# Antibody mutations against a Planctomycetia 8-oxo-dGTP diphosphatase

The target, 8-oxo-dGTP diphosphatase from Planctomycetia: MPNRHEPSPPVHFPPGSPNPRGRRGVVAIILRENHFLVIRRSQFVSAPGLLCFAGGGIEAGESESEALVREMREELALEVLPGERVWQSVTAWGTQLAWWTAEIPAESTPVPNPAEVEEVLWLPASELRIRAGMLPSMPQFLDAWSAGHLKLPISPH

The starting antibody Fv: VH: EVHLVESGGALVKPGGSLKLSCAASGFNLSSYPTSWVRQTPDKRLEWVATITGGGAYKYYPDSVKGQFTISRDNAKNTLYLQMSSLKSEDTAMYYCSISLSDDESYWGQGTSVTVSS VL: DVLMTQTPLSLPVSLGDQASISCKSSQSVTPRSWTNDLEWYLQKPGQSPKLLVYKISNRASGVPDRFSGSGSGTDFTLKISRVEAEDLGTYYCFQPLEESGAFGGGTKLEIK

This is the structural model for those sequences.
Amino acid sequence: MPNRHEPSPPVHFPPGSPNPRGRRGVVAIILRENHFLVIRRSQFVSAPGLLCFAGGGIEAGESESEALVREMREELALEVLPGERVWQSVTAWGTQLAWWTAEIPAESTPVPNPAEVEEVLWLPASELRIRAGMLPSMPQFLDAWSAGHLKLPISPH
Amino acid sequence: EVHLVESGGALVKPGGSLKLSCAASGFNLSSYPTSWVRQTPDKRLEWVATITGGGAYKYYPDSVKGQFTISRDNAKNTLYLQMSSLKSEDTAMYYCSISLSDDESYWGQGTSVTVSS
Amino acid sequence: DVLMTQTPLSLPVSLGDQASISCKSSQSVTPRSWTNDLEWYLQKPGQSPKLLVYKISNRASGVPDRFSGSGSGTDFTLKISRVEAEDLGTYYCFQPLEESGAFGGGTKLEIK
């Protein structure tokens, strides 16, 4: 359905929080049979070896959904269909992260780009809650989900 | 004009507690991530806490996690650092710091904390 | 945690000399594109630190063009093409990471 200047209900985030370093990123929430697509960060990126969802920076002139598609191609050789922006978070230095659901074809197999991704894991929420070695944004996401600040097609409990 | 003024530094005994303040003017603290950074006597700088704009998240290095708490009073436009169980290695000049944009970084003058028996 | 190693610790110069300061990260900072960030600060005697360079190579507002930052991966450099008296002080690199931040140990730029 075309956009007619009546916007989708806004994703509430504290009033357009300033972004002093001008950095914005996207995070992909990909679910298959109640398991999340999780990456282990390579030794060539910050926070090496830690687990997170796939994602990356939004480039100049790029929409959030365009960045999501590009990053999934670059990191995992995946062609994703963007879903919805379901959550927003801010890192320690003010980077604004937009969290998007995304779908992949049933037969898709992620192929890690070793420059950025060491391995791919499919993990249920219960394992994410107890695993050591996650980026702090991961427990923040899980807490927000449990508190009802974002909705997914599976129960947070 | 953007201005940050730290206060509350003191001489304290090991195991003691102290609350530092950073009064901000020229902008609203509530809109920006703000940080505490300390400088030890050997002149090394160490980041010790950040609170996000809106206040939803607080970040600390492992060295002070569970010992320091950052907070903010929006009505007073003031940032705080609550320190407990102080040790001699916490002796430092404590600065508050903010970035308003990529190229606009502001630091206060610092407030001195000495932990000594 | 990331360790940022600066060399040299002390850099004596004559006015008008070129100066070069190295900062090396214990971890690569090659992108994810949002995390490729490295800053340089100058702390003049009796003052708090002030930003010189952000995002590796961009000079902060009011910083003279004799300052230039460069680097990638784990290795970063700040160069001063002609040192002036106002440049004296201690230089720190800083790496803002997603949930943390790390300063280098400092390099004192001083007159011979």
């Amino acid at each position: 359905m075309p956009n007619r200047h009546e916007p989708s209900p806004p994703v509430h985030f504290p009033p357009g929080s300033p972004n002093p370093r001008g950095r914005r990123g996207v995070v992909a929430i990909i679910l298959r049979e109640n398991h999340f697509l999780v990456i282990r960060r390579s030794q060539f990126v910050s926070a090496p070896g830690l687990l997170c969802f796939a994602g990356g920076g939004i480039e100049a002139g790029e929409s959030e959904s365009e960045a999501l598609v590009r990053e999934m191609r670059e990191e995992l050789a995946l062609e994703v269909l963007p879903g919805e922006r379901v959550w927003q978070s801010v890192t320690a230095w003010g980077t604004q992260l937009a969290w998007w659901t995304a779908e992949i074809p049933a037969e898709s197999t992620p192929v890690p780009n070793p420059a950025e991704v060491e391995e791919v894991l499919w993990l249920p929420a219960s394992e994410l809650r107890i695993r050591a070695g996650m980026l702090p944004s991961m427990p923040q996401f899980l807490d927000a989900w449990s508190a009802g600040h974002l909705k997914l097609p599976i129960s947070p409990h | 004009e953007v201005h940050l003024v730290e206060s509350g530094g003191a001489l304290v005994k090991p195991g003691g507690s102290l609350k530092l303040s950073c009064a901000a003017s020229g902008f609203n603290l509530s809109s920006y991530p703000t940080s505490w950074v300390r400088q030890t006597p050997d002149k090394r700088l160490e980041w010790v806490a950040t609170i996000t704009g809106g206040g939803a998240y607080k970040y600390y290095p492992d060295s002070v996690k569970g010992q320091f708490t950052i907070s903010r009073d929006n009505a007073k436009n003031t940032l705080y650092l609550q320190m407990s169980s102080l040790k001699s290695e916490d002796t430092a000049m404590y600065y508050c710091s903010i970035s308003l944009s990529d190229d606009e970084s502001y630091w206060g003058q610092g407030t001195s904390v000495t932990v000594s028996s | 945690d990331v360790l940022m190693t600066q060399t040299p610790l002390s850099l004596p110069v004559s006015l008008g000399d070129q100066a070069s300061i190295s900062c090396k990260s214990s971890q690569s900072v090659t992108p994810r594109s949002w995390t490729n960030d490295l800053e340089w600060y100058l702390q003049k005697p009796g003052q708090s630190p002030k930003l010189l360079v952000y995002k590796i190579s961009n000079r902060a507002s009011g910083v003279p063009d004799r300052f230039s930052g460069s680097g990638s991966g784990t290795d970063f450099t700040l160069k001063i093409s002609r040192v002036e008296a106002e440049d004296l002080g201690t230089y720190y690199c800083f790496q803002p990471l997603e949930e943390s931040g790390a300063f280098g140990g400092g390099t004192k730029l001083e007159i011979k």

HC and LC mark the antibody's heavy and light chains, each numbered sequentially; residues without a prefix are the target's. The site spans a loop carrying Pro18, Pro20 and Arg21, a strand running from Trp87 into a turn at Trp93, and a helix bearing Pro136 and Gln140.

All structures and effects here come from computation, not experiment. Each design is compared with the current lead, initially the starting antibody.

## Design 1

What does LC p.Thr30Asn + p.Arg32Gly do in CDR-L1?

Prediction: The pair is expected to be harmless, and the lead stays. LC Asn30, like threonine, only grazes Phe44 and Val45. LC Gly32 gives up arginine's Glu75 salt bridge and Gly55 hydrogen bond, but also removes a positive charge near Arg41. These effects may cancel.

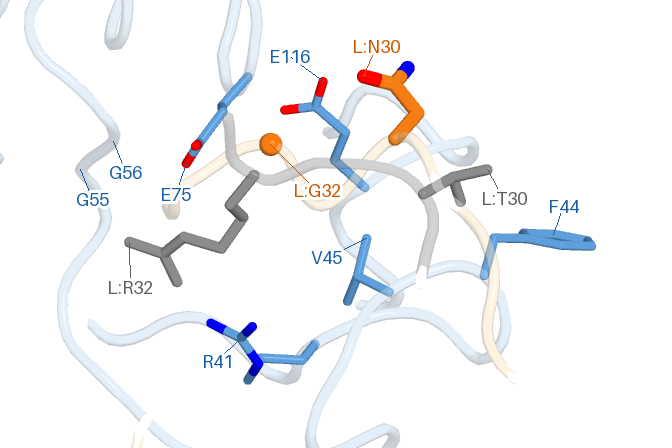
LC p.Thr30Asn + p.Arg32Gly near Arg41, Phe44 and Glu75, with old side chains gray, new ones orange and target residues blue. In every panel, a dashed line is a polar contact in that particular model; only those that persist from model to model count as bonds in the text.

## Design 2

How does HC p.Tyr57Phe fare in CDR-H2?

Prediction: It is predicted to strengthen binding and becomes the current lead. The ring keeps Trp87 and Gln140 and adds Ser89, while LC Glu99 gains Leu135. Tyrosine's hydroxyl had no hydrogen bond to the target, so removing it may let the ring settle against the strand.

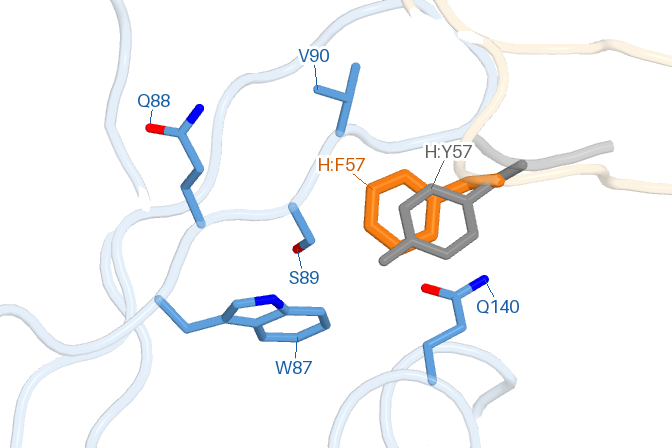
HC p.Tyr57Phe with Trp87, Ser89 and Gln140.

## Design 3

What follows from LC p.Leu97Met in CDR-L3?

Prediction: The ranking is essentially unchanged, and methionine is not kept. A backbone hydrogen bond to Trp93 gives way to packing against Ser46, apparently an even trade.

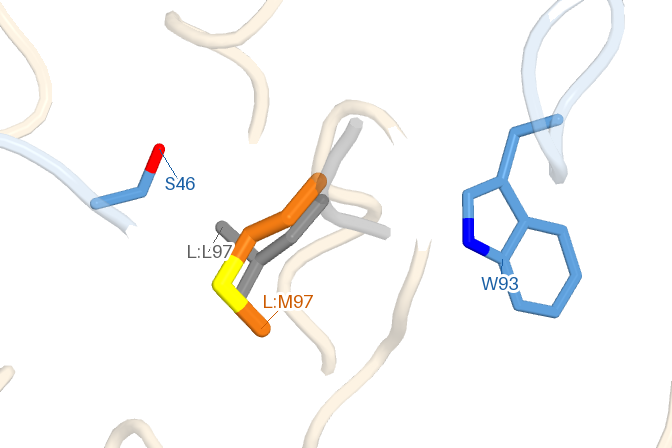
LC p.Leu97Met with Ser46 and Trp93.

## Design 4

How does LC p.Thr30Ile + p.Gly101Asn, spanning CDR-L1 and CDR-L3, compare?

Prediction: It ranks far lower and is dropped. No reliable bound arrangement emerges. LC Thr30 only brushed Phe44 and Val45, and LC Gly101 only brushed Trp93, so contacts explain little. Replacing glycine could strain CDR-L3, but neither mutation is tested alone.

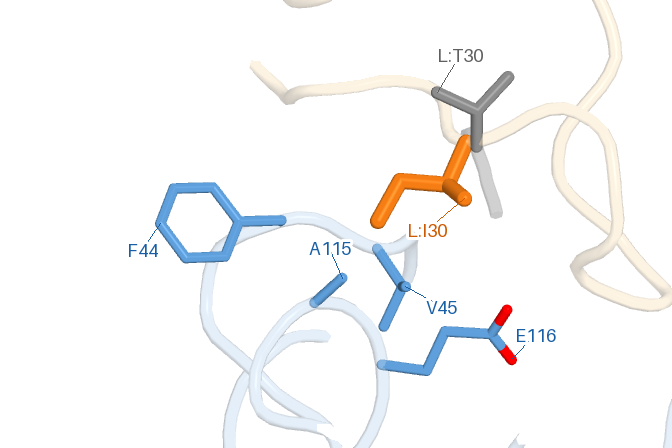
LC p.Thr30Ile near Phe44 and Val45.

## Design 5

What is the effect of LC p.Trp34Leu in CDR-L1?

Prediction: Binding is predicted to stay about level, so tryptophan remains. Its ring lay against Gly56, Thr95 and Leu97 and hydrogen-bonded to the Gly56 backbone. Leucine touches Gly56 and Gly57 and bonds to Arg23 through its backbone. That may offset the lost contacts, which include HC Ser35 with Trp93 and LC Glu99 with Leu135.

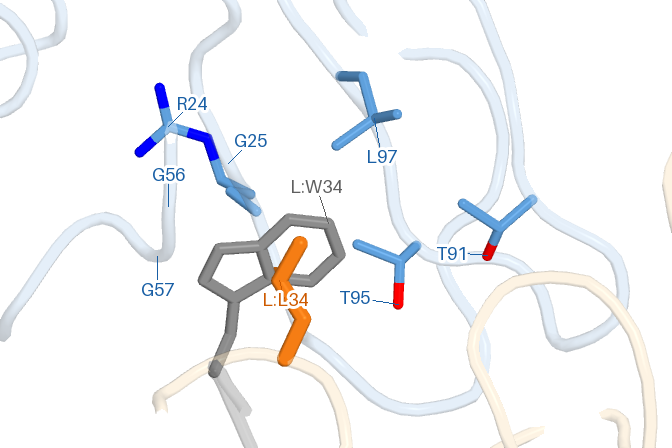
LC p.Trp34Leu with Gly56, Gly57, Thr95 and Leu97.

## Design 6

What happens with HC p.Tyr32Lys + LC p.Glu39Phe, one in each chain's first CDR?

Prediction: The pair is predicted to be very harmful and is discarded. Its placement on the target is uncertain. HC Tyr32 rested on Pro18, and LC Glu39 formed a salt bridge with Arg21. Removing an acid and adding a base near this arginine-rich stretch plausibly hurts, though the two effects cannot be separated.

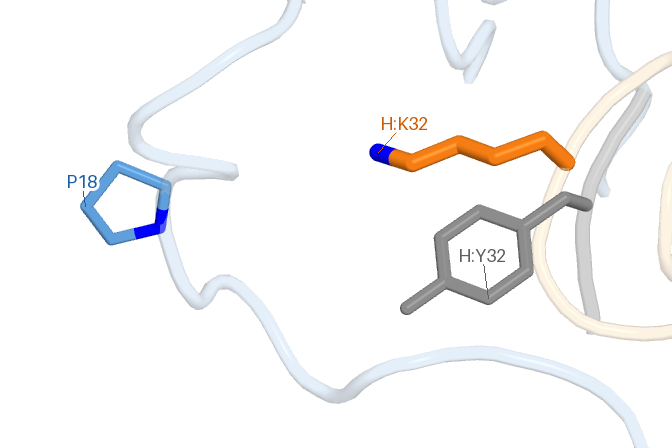
HC p.Tyr32Lys beside Pro18.

## Design 7

How does LC p.Glu99Met in CDR-L3 rank?

Prediction: Lower, so glutamate stays. Methionine packs against Pro136 and Ser137 but loses Leu135 and the hydrogen bonds to Ser137's backbone and side chain. LC Trp34 picks up Gly25. The start of this helix probably suits a hydrogen-bond acceptor better than a greasy side chain.

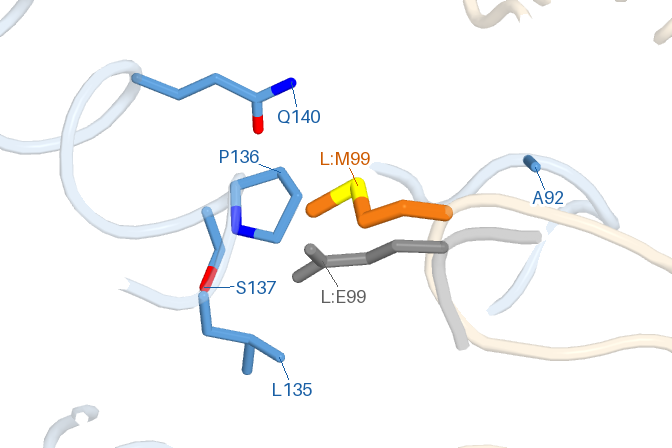
LC p.Glu99Met with Leu135, Pro136 and Ser137.

## Design 8

What comes of HC p.Tyr32Val + p.Phe57His in CDR-H1 and CDR-H2?

Prediction: Together they are predicted to weaken binding, and neither is kept. Valine still touches Pro18. Histidine hydrogen-bonds to Gln140 but leaves Trp87 and Ser89. Elsewhere, LC Pro96 gains Arg21 and LC Glu99 loses a Ser137 bond. Lost ring packing is a plausible cause, though valine may contribute.

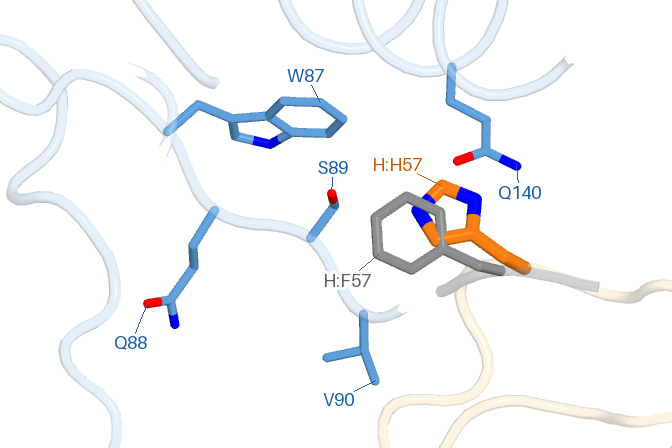
HC p.Phe57His with Trp87, Ser89 and Gln140.

## Design 9

What does HC p.Thr52Leu do in CDR-H2?

Prediction: Expected binding weakens sharply, and the lead stands. Threonine sat against Val90; with leucine, no convincing complex forms in the model. The longer side chain probably does not fit beside the strand.

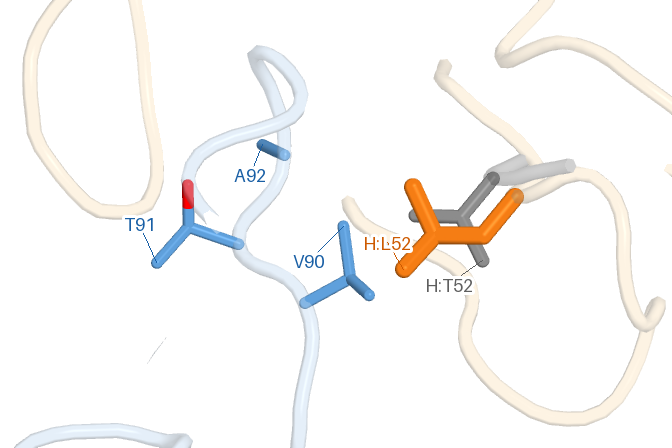
HC p.Thr52Leu with Val90, Thr91 and Ala92.

## Design 10

How does HC p.Ser99Gly fare in CDR-H3?

Prediction: It is predicted to be harmless but is not adopted. Serine only skimmed Pro20 and Arg21, and glycine still skims Pro20, so there seems little to lose. LC Glu99 drops a Ser137 hydrogen bond without evident cost.

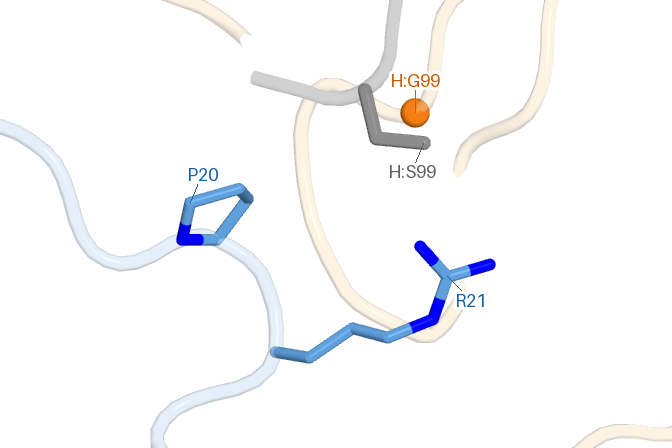
HC p.Ser99Gly with Pro20 and Arg21.

## Design 11

What follows from HC p.Thr52Ala + p.Ser99Leu in CDR-H2 and CDR-H3?

Prediction: This design ranks higher and becomes the current lead. Alanine keeps the Val90 contact with less bulk, leucine packs against Arg21, and LC Gln27 gains a hydrogen bond to the Ser46 backbone. Leucine may fill space that serine left empty, but the gain belongs to the pair.

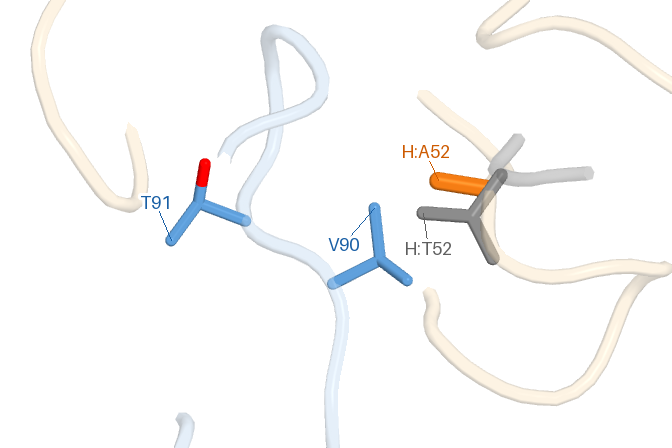
HC p.Thr52Ala with Val90 and Thr91.

## Design 12

How does HC p.Thr50Asp + LC p.Lys55Tyr, in each chain's second CDR, compare?

Prediction: It ranks much lower and is set aside. The model finds no dependable fit. HC Thr50 packed against Ala92, where aspartate might bury a charge. Replacing LC Lys55 removes a like charge near Arg23 but adds a bulky ring. Either could be responsible.

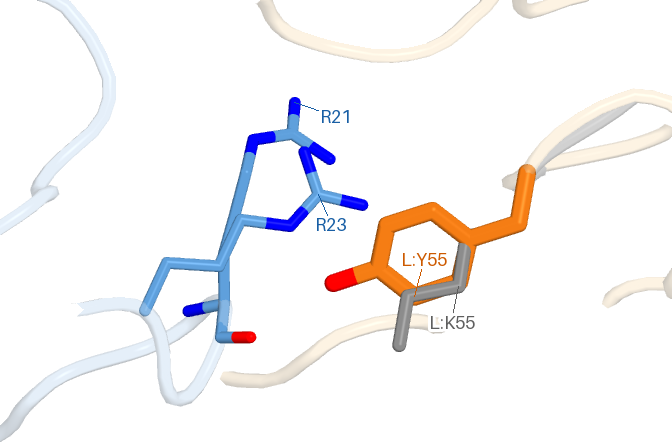
LC p.Lys55Tyr, overlaid on the current lead's pose, with Arg21 and Arg23.

## Design 13

What happens with HC p.Tyr59Arg + LC p.Arg32Ser in CDR-H2 and CDR-L1?

Prediction: A large loss of binding is predicted, so both are dropped. No trustworthy pose remains. HC Tyr59 hydrogen-bonded to the Val90 backbone and packed against Thr91, Ala92, Pro136 and Gln140. LC Arg32, near Arg41, paired with Glu116 in the lead. Since design 1 tolerated losing that arginine, the tyrosine is the likelier loss to matter, though this is unproven.

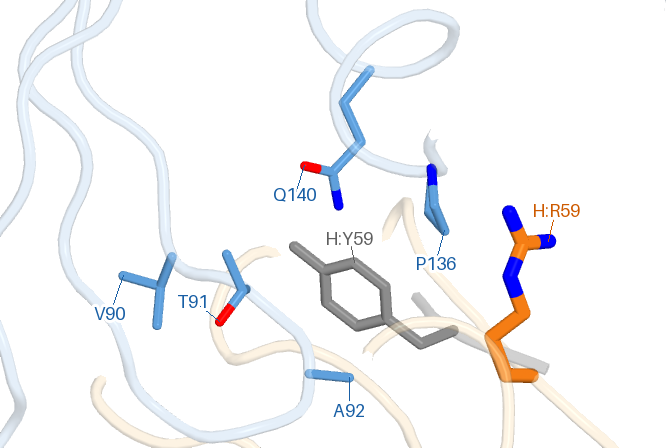
HC p.Tyr59Arg with Val90, Ala92, Pro136 and Gln140.

## Design 14

What is the effect of HC p.Pro33Leu in CDR-H1?

Prediction: It is predicted to be helpful and becomes the current lead. Proline touched Pro20; leucine instead reaches Trp93, whose broad ring suits a hydrophobic partner. The interface shifts too: LC Thr30 meets Phe44, LC Lys55 bonds to the Arg21 backbone and LC Glu98 pairs with Arg41. HC Ser31 leaves Pro18, and LC Gln27 leaves Ser46.

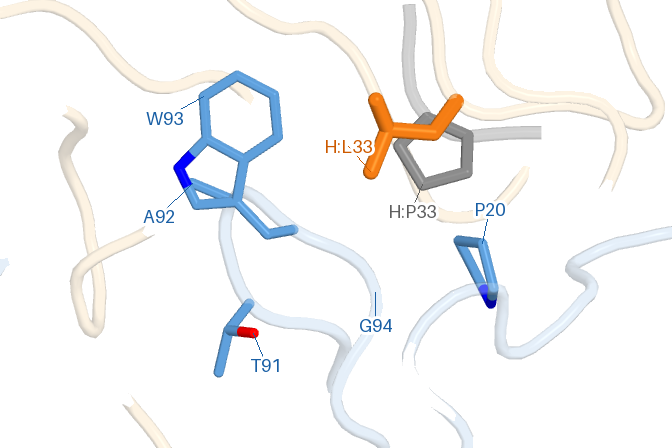
HC p.Pro33Leu with Pro20, Trp93 and Gly94.

## Design 15

What does HC p.Asp103Gly + LC p.Pro31Asn do in CDR-H3 and CDR-L1?

Prediction: The pair ranks higher and takes the lead. Direct contacts hardly explain why: HC position 103 has no stable contact before or after, and LC Asn31 only grazes Val45 and Glu116. Looser loops may let the antibody resettle. HC Leu33 gains Pro20 and Gly94, and HC Thr50 gains Trp93. Meanwhile, HC Tyr32 leaves Pro18, and HC Leu99 and HC Asp102 leave Pro20.

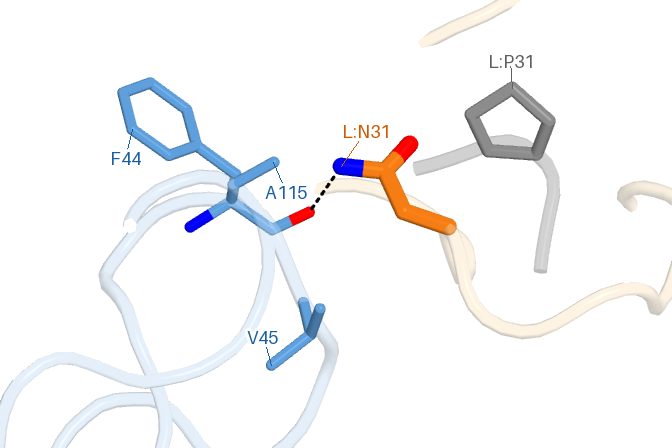
LC p.Pro31Asn near Phe44 and Val45.

## The final design

Design 15 is the overall best: VH: EVHLVESGGALVKPGGSLKLSCAASGFNLSSYLTSWVRQTPDKRLEWVATIAGGGAFKYYPDSVKGQFTISRDNAKNTLYLQMSSLKSEDTAMYYCSILLSDGESYWGQGTSVTVSS VL: DVLMTQTPLSLPVSLGDQASISCKSSQSVTNRSWTNDLEWYLQKPGQSPKLLVYKISNRASGVPDRFSGSGSGTDFTLKISRVEAEDLGTYYCFQPLEESGAFGGGTKLEIK

It carries HC p.Pro33Leu + p.Thr52Ala + p.Tyr57Phe + p.Ser99Leu + p.Asp103Gly and LC p.Pro31Asn. It ranks far above the start, and its interface is predicted with confidence.

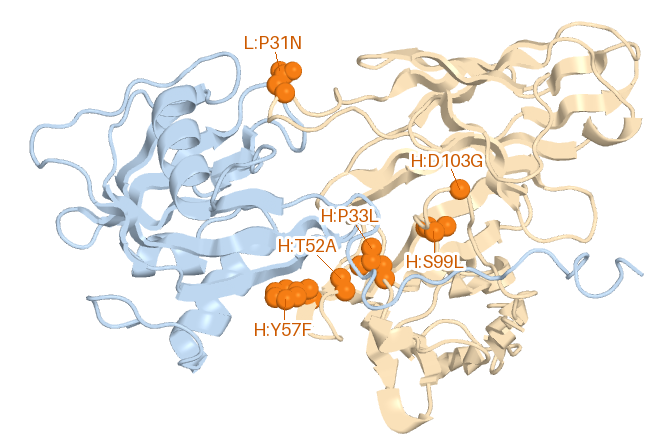
The final complex, with the target pale blue, the binder pale orange and side chains differing from the start as orange spheres.

## What this target wants

The predictions favor a largely hydrophobic surround for Trp93, supplied by HC Leu33, Trp47, Thr50, Leu99 and Leu100 and by LC Phe94 and Pro96. The backbones of LC Leu97 and LC Ser100 add hydrogen bonds to it.

Along the neighboring strand, they favor phenylalanine at HC 57 against Trp87, a small residue at HC 52, and tyrosine at HC 59 bonding to Val90's backbone and Gln140. Acids complete the modelled interface: LC Asp37 and LC Glu39 pair with Arg21, LC Glu98 pairs with Arg23, and LC Glu99 lies against Pro136.

The predictions disfavor leucine at HC 52 and methionine at LC 99. New charges at HC 32, 50 or 59, histidine at HC 57, and loss of LC Glu39 or LC Gly101 also warrant caution, although each was tested only alongside another mutation.